Mutating a minibinder against a PhnB-like domain

A proline, its side chain closed into a ring with its own backbone, sits where a loop meets a helix on our target, a PhnB-like domain-containing protein from Janthinobacterium. A 66-residue helical minibinder lies across it and the neighboring strands. All structures here are modeled, so read every effect on binding as a prediction rather than a measurement.

Target: MRIEPYLQFNGNCAQALDYYRQHLGGDNLCLMPYRGSPAQDQVKEDWYDKIMHGSVQLGSTMLMGSDGGCTEDGAKGMHGCSICLSVDTPAEAERVFSALARDGTIQMALEETFWAQRFGMLKDQFGVAWMINCEKKPA

Starting binder: SDAEADRLGRKMKDWLLEQLREGGGSREELRRALMSVMINFNFSPEQRRRHSEELDRAIAEYLRSQ

Folding the sequences together gives this model.
Amino acid sequence: MRIEPYLQFNGNCAQALDYYRQHLGGDNLCLMPYRGSPAQDQVKEDWYDKIMHGSVQLGSTMLMGSDGGCTEDGAKGMHGCSICLSVDTPAEAERVFSALARDGTIQMALEETFWAQRFGMLKDQFGVAWMINCEKKPA
Amino acid sequence: SDAEADRLGRKMKDWLLEQLREGGGSREELRRALMSVMINFNFSPEQRRRHSEELDRAIAEYLRSQ
């Protein structure tokens, strides 16, 4: 059993997934735009290059998303959830937190806590909420 | 409408199979692309089940022929 996130963006899915590929060590970027697909007829011309379906592999997890069909509900953005990104070292936690926080909003500064070598929370420039966690190693 | 959704679902199946034949995606990516379309464009739960099964059968037939 595994869980894989599927995120609803509102026009910036391609930029988001490519950003995560570049800065979170992702690979196998897949971007399927509406243009050239049968679903092209379901959207307006300014949505043709938006993403019908996309994904990027981040470690053992596939992060997926789309721009949807350009609806009013999609325009409201993502709410009520966060993605917890677990990393192995404090240095990596600092690196990924800094990259994701760029042009975003820090909700909780990345710091040592009772349970973690580093923990922090942010909402990135694409509207995705993250928790960055570097666990303390077992004794 | 139901008829418009069904036409789109059939076109998506054919197009996704062509992507698979051209090496343009994994079986799982194709399934998720169809799911995204069905969620966004007024497919009923029954239409979603039917079109998912049709795509799965078509992919299986293609892969068996390889």

Each round mutates the parent sequence, meaning the best design so far. Mutations carry forward only when they improve on it.

Round 1 puts isoleucine in place of Lys11, glutamine in place of Asn40 and tyrosine in place of Phe41. On the target, the lysine touches that proline, Pro38, the asparagine meets Gly68, and the phenylalanine nestles among Tyr34, Gln42, Val43 and Gly69. The effect on binding: probable severe impairment. No reliable bound arrangement emerges, so the cause stays open.

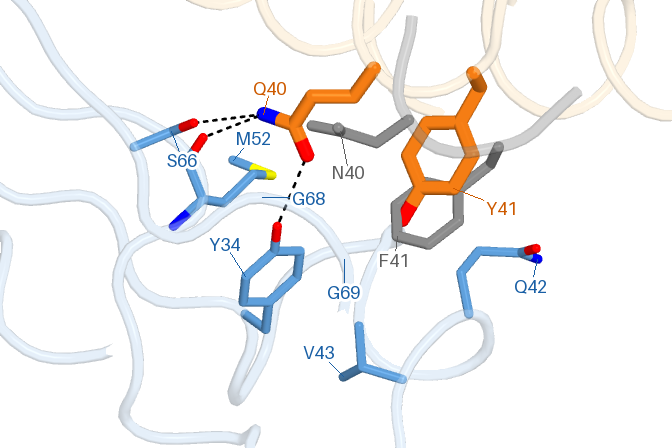
Glutamine for Asn40 and tyrosine for Phe41 near target Tyr34, Gln42 and Gly68, with old side chains gray, new ones orange and target residues blue. Each close-up shows one of several predicted models, with close polar atoms joined by dashes; the text goes by what most predictions agree on, which may be fewer bonds.

Round 2 tries phenylalanine in place of Met12, which rests on target Pro38 and Met52 from helix 1, and glycine in place of Asn42, a loop residue without steady contact. Introducing them is predicted to lower binding sharply. The binder cannot be placed confidently; a bulky ring or a floppier loop could be responsible.

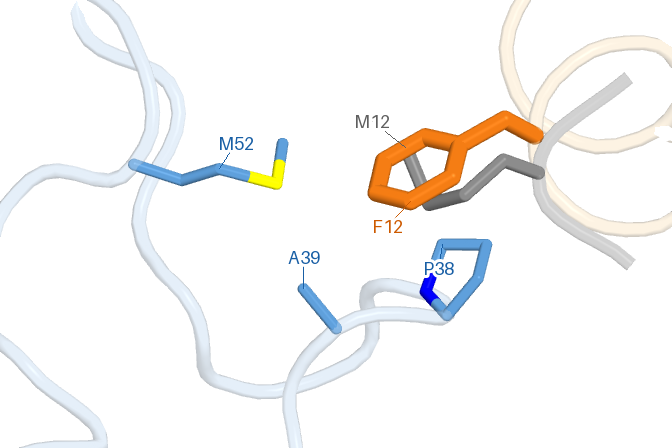
Phenylalanine for Met12 beside target Pro38, Ala39 and Met52.

Round 3 combines phenylalanine in place of Met12 with asparagine in place of noncontacting Leu30 and glutamate in place of Ala33, which lies against target Met32 and His53. Engineered into the parent sequence, these mutations greatly loosen predicted binding. There is no dependable complex to inspect, though all three disturb nonpolar positions.

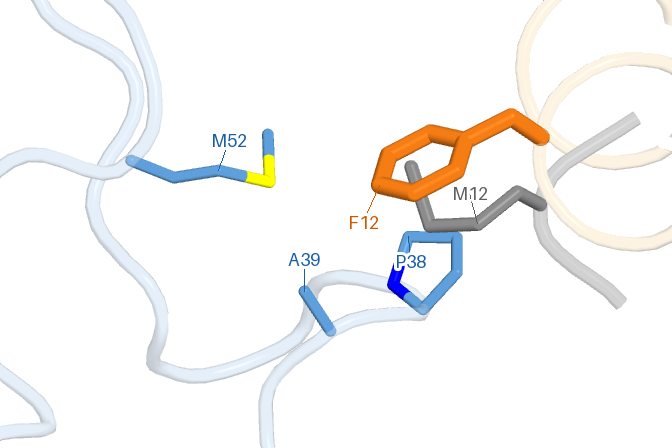
Phenylalanine for Met12, with target Pro38 and Met52.

Round 4 places serine at Trp15 and leucine at Gly24. The tryptophan covers target Ser37, Pro38 and Met52 and hydrogen-bonds to the Gly36 backbone, while the glycine grazes target Met32. For this binder, the pair is expected to hinder binding. Ser15 keeps only Pro38 and Leu24 holds nothing steadily. A new hydrogen bond from binder Asn40 to target Gln8 apparently cannot repay those losses.

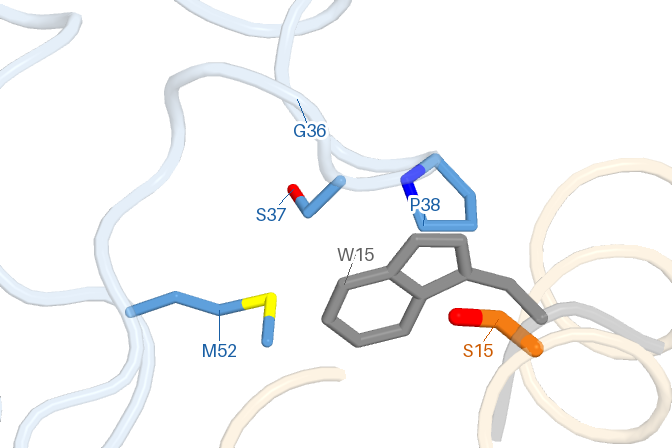
Serine for Trp15 near target Gly36, Ser37, Pro38 and Met52.

Round 5 pairs phenylalanine in place of Met12 with lysine in place of Arg32. From helix 2, the arginine touches target His53 and Met64 and forms a salt bridge with Glu4, close to the target's like-charged Arg2. The verdict: probable impairment. Phe12 keeps the methionine's partners, while Lys32 retains Glu4 and Met64 but leaves His53 and Arg2. Either mutation could carry the cost.

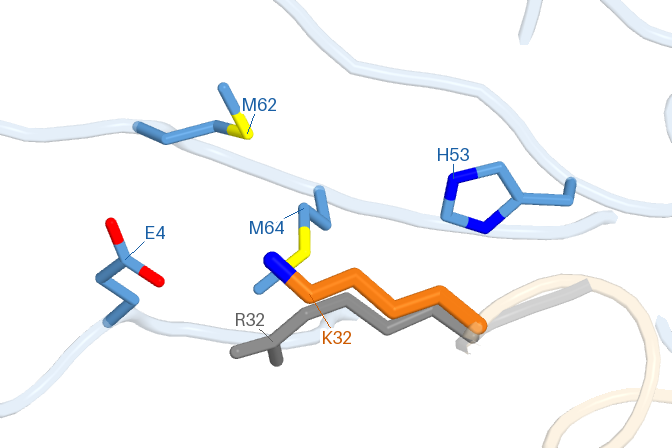
Lysine for Arg32 among target Glu4, His53 and Met64.

Round 6 puts isoleucine in place of Ala33, against target Met32 and His53, plus valine and arginine in place of noncontacting Gly25 and Gln47. Introducing them should leave predicted binding about the same, so the parent sequence stays. Ile33 keeps the alanine's partners, suggesting room for a larger nonpolar group. Val25 brushes target Met32, Trp15 reaches it too, and binder Glu28 pairs with target Arg2, all without clear net benefit.

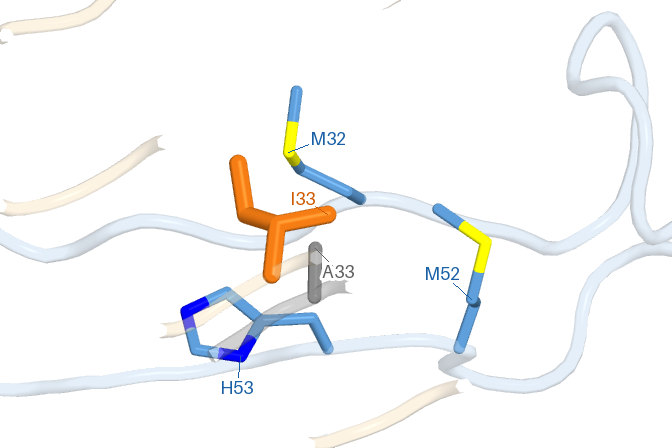
Isoleucine for Ala33 beside target Met32, Met52 and His53.

Round 7 tries methionine in place of Leu8, which leans on target Pro38 and Gln42, and tyrosine in place of the hydrogen-bonding Trp15. In the parent sequence, these mutations loosen modeled binding. Met8 and Phe41 gain target Ala39, but Tyr15 loses Met52 and the Gly36 bond, while binder Asn40 and Phe41 release target Gly68 and Val43. Tyrosine probably cannot reproduce the indole ring's breadth and bonding geometry.

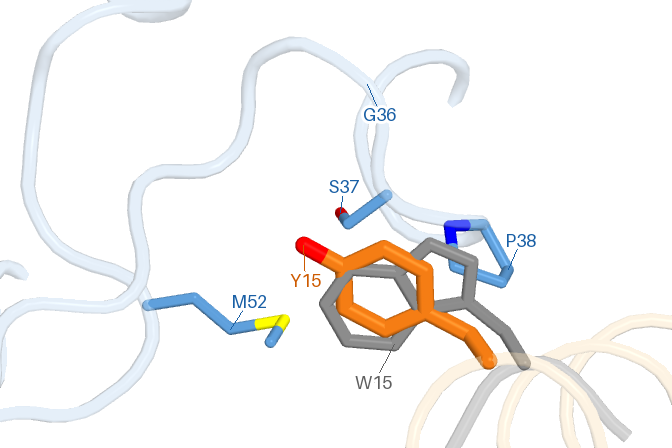
Tyrosine for Trp15 near target Gly36, Pro38 and Met52.

Round 8 brings aspartate in place of Lys11, on target Pro38, leucine in place of noncontacting Arg27, and asparagine in place of Glu29, which touches target Cys30 and hydrogen-bonds to His53 and Ser55. For this binder, the set is predicted to help binding, and it enters the parent sequence. Asp11 stays on Pro38 and Leu27 makes no steady contact. Asn29 keeps the glutamate's interactions and also presses against His53, while Trp15 gains target Met32. Binder Arg32 leaves both target Arg2 and Glu4. The shorter, neutral amide may fit the strands more snugly, but its contribution is not isolated.

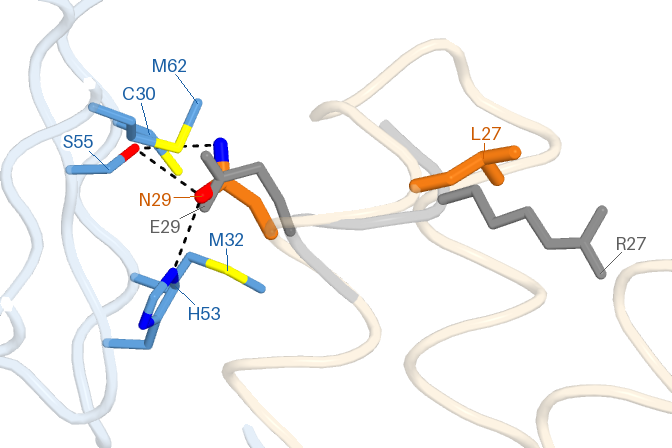
Asparagine for Glu29 and leucine for Arg27, with target Cys30, His53 and Ser55.

Round 9 places aspartate at Leu8, tryptophan at Leu16 and glutamine at Phe41. Leu8 now contacts target Pro38, Ala39 and Gln42, Leu16 skims target Met32, and Phe41 fills its niche. The forecast: probable heavy impairment. The binder shifts, with Asp8 disengaged, Trp16 on Pro38 and Gln41 on Ala39 and Gln42. Despite new contacts elsewhere, Met12 loses target Met52. Polar groups likely substitute poorly for hydrophobic ones here.

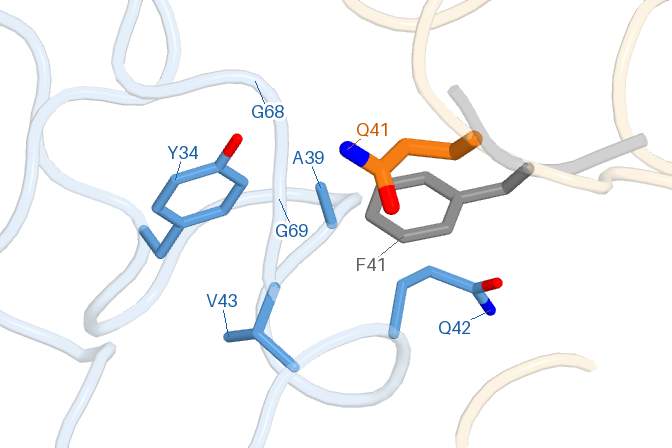
Glutamine for Phe41 among target Tyr34, Ala39, Gln42 and Val43.

Round 10 puts glutamine in place of Leu30, which grazes target Met32, threonine in place of Ala33, on Met32 and His53, and tryptophan in place of Phe41, by target Tyr34. Introducing them is expected to lower binding greatly. No trustworthy placement results; the larger ring may crowd its niche, but the polar mutations are suspects too.

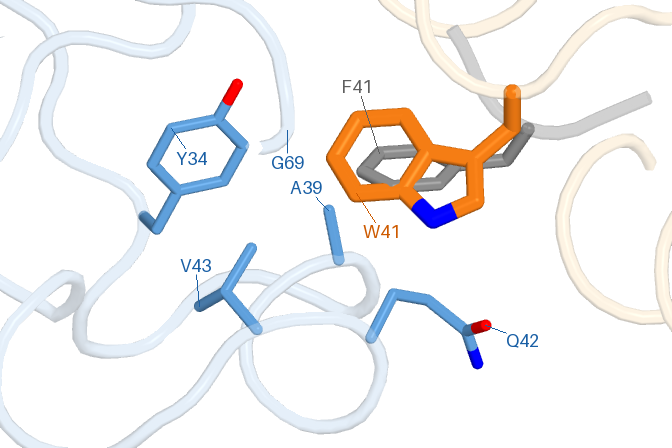
Tryptophan for Phe41 near target Tyr34, Val43 and Gly69.

Round 11 tries alanine in place of the binder's own Glu4, which lacks steady contact, and lysine in place of Arg32, now on target His53 and Met64. Engineered into the parent sequence, the pair tightens predicted binding and is kept. Ala4 stays clear, while Lys32 adds target Tyr6. That packing may help. Since the same lysine appears in round 5, its value seems to depend on, or be masked by, accompanying mutations.

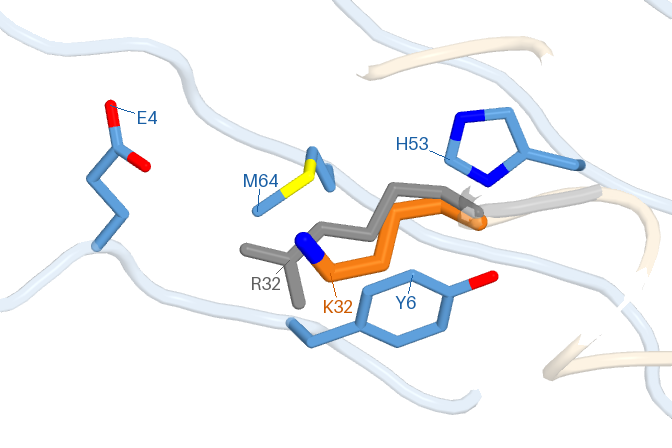
Lysine for Arg32 beside target Tyr6, His53 and Met64.

Round 12 puts histidine in place of Met12, on target Pro38 and Met52, and asparagine in place of Phe41, by target Tyr34 and Val43. For this binder, the pair strongly hinders computed binding. The bound position becomes uncertain, plausibly because two hydrophobic contacts turn polar together.

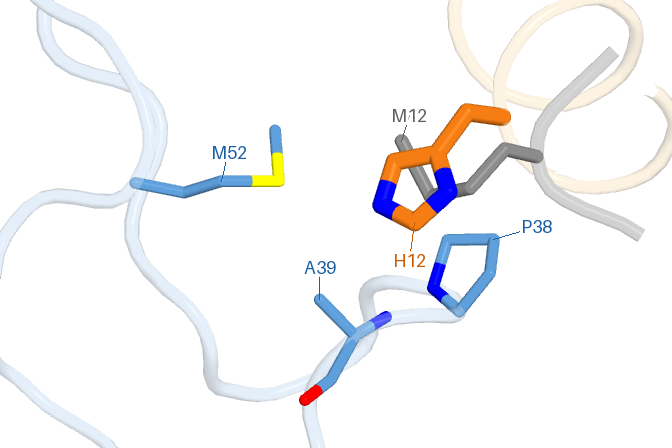
Histidine for Met12 near target Pro38, Ala39 and Met52.

Round 13 places glutamate at Asp14, valine at Leu17 and tyrosine at Gly25, none previously in steady contact. The result: probable impairment. Only Tyr25 reaches the target, at Cys30 and Met32. Lys32 gains a salt bridge to target Glu4, but binder Asp11, Met12 and Trp15 lose target Pro38, Met52 and Met32, respectively. Perhaps the helix 1 mutations unsettle that helix, since valine suits helices less than leucine does.

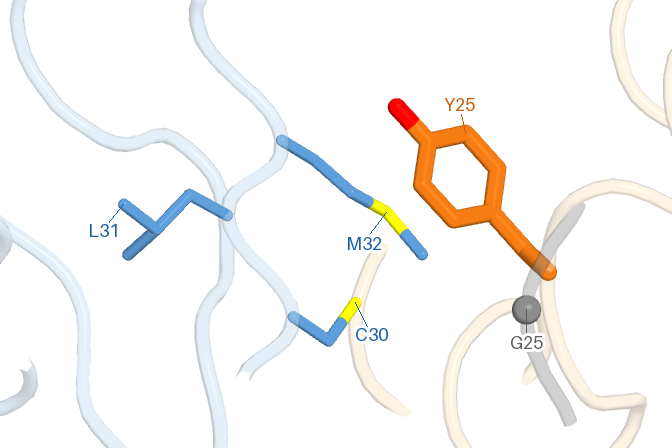
Tyrosine for Gly25 beside target Cys30, Leu31 and Met32.

Round 14 puts alanine in place of Glu28, near the like-charged target Glu4, with glutamate and alanine in place of noncontacting Arg31 and Ile39. Introducing them is predicted to lower binding. None of the new residues engages the target, and Lys32 loses target Tyr6. Removing an apparent repulsion is not enough, and the contacts explain little more.

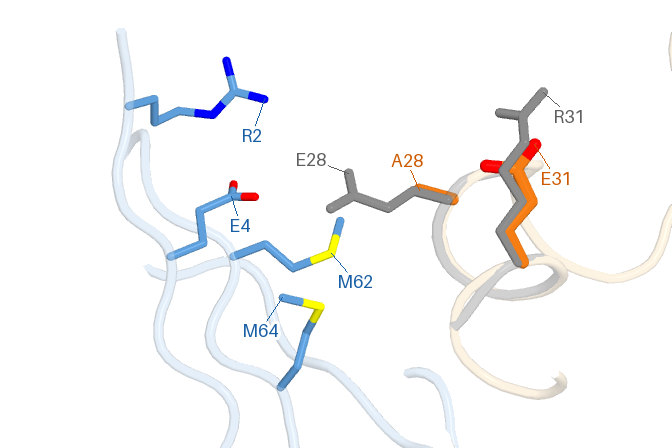
Alanine for Glu28 and glutamate for Arg31, with target Arg2 and Glu4.

Round 15 pairs tyrosine in place of loop residue Gly25 with isoleucine in place of Arg48 in helix 3; neither old residue holds the target. Built into the parent sequence, they tighten modeled binding and are retained. Tyr25 again covers target Cys30 and Met32, but now helix 1 keeps its contacts and Trp15 also rests on target Gly36. The added ring plausibly extends the nonpolar interface, though noncontacting Ile48 could act indirectly.

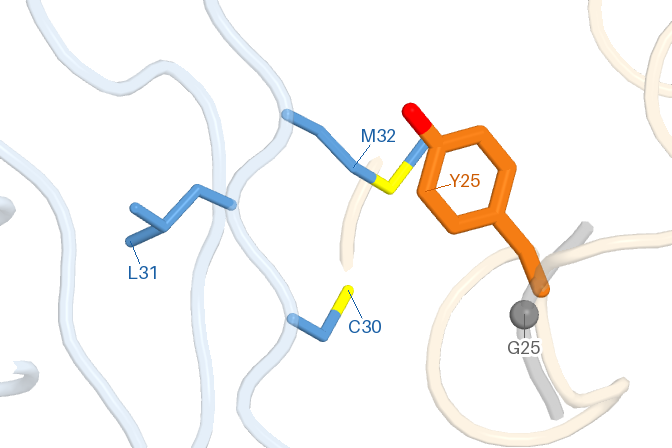
Tyrosine for Gly25, with target Cys30 and Met32.

Round 16 tries isoleucine in place of Trp15, which spans target Met32, Gly36 to Pro38 and Met52, and tyrosine in place of Phe41, by target Tyr34. For this binder, the pair is expected to hinder binding severely. No convincing complex forms in the model. Isoleucine lacks the indole's hydrogen-bond donor, and the added hydroxyl may fit poorly.

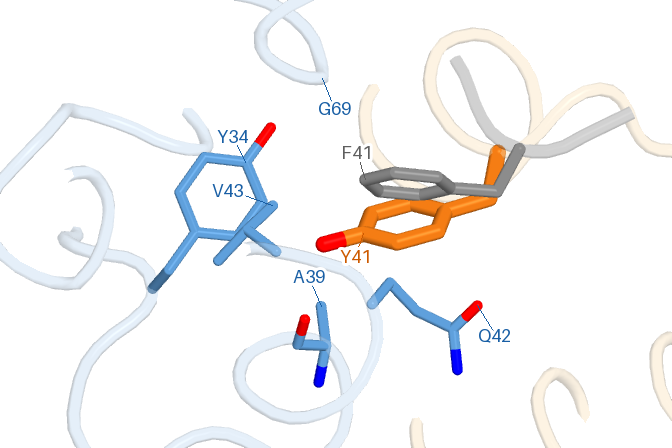
Tyrosine for Phe41, overlaid on the parent sequence's pose, near target Tyr34, Gln42 and Val43.

The best design comes from round 15 and is predicted to bind far better than the start, with a confidently modeled interface. It carries Ala4, Asp11, Tyr25, Leu27, Asn29, Lys32 and Ile48.

Final binder: SDAAADRLGRDMKDWLLEQLREGGYSLENLRKALMSVMINFNFSPEQIRRHSEELDRAIAEYLRSQ

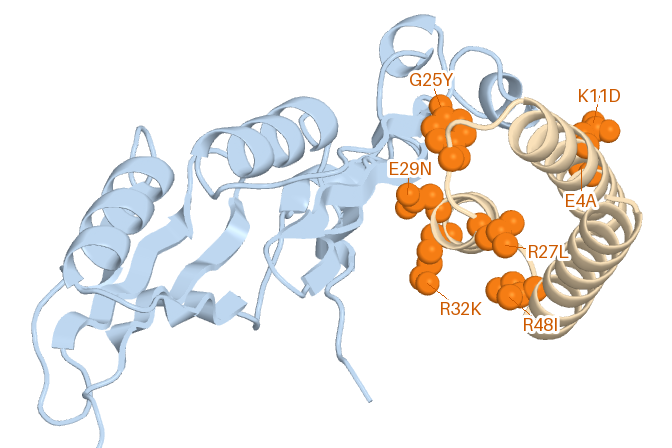
The final complex, with the target pale blue, the binder pale orange and mutated side chains as orange spheres.

The predictions favor a binder that surrounds target Pro38 and Met52 with nonpolar side chains: Leu8, Met12, Val37 and Trp15, which also bonds to the target's Gly36 backbone. They favor phenylalanine at binder position 41, beside target Tyr34 and Val43. Along the strands, they prefer Asn29 bonding to target His53 and Ser55, Lys32 lying across target Tyr6 and Met64, and Tyr25 covering target Cys30 and Met32. They argue against polar replacements at binder positions 8, 12 and 41, smaller residues at 15, and new rings at 12 or 41, though each of those is tested only alongside other mutations.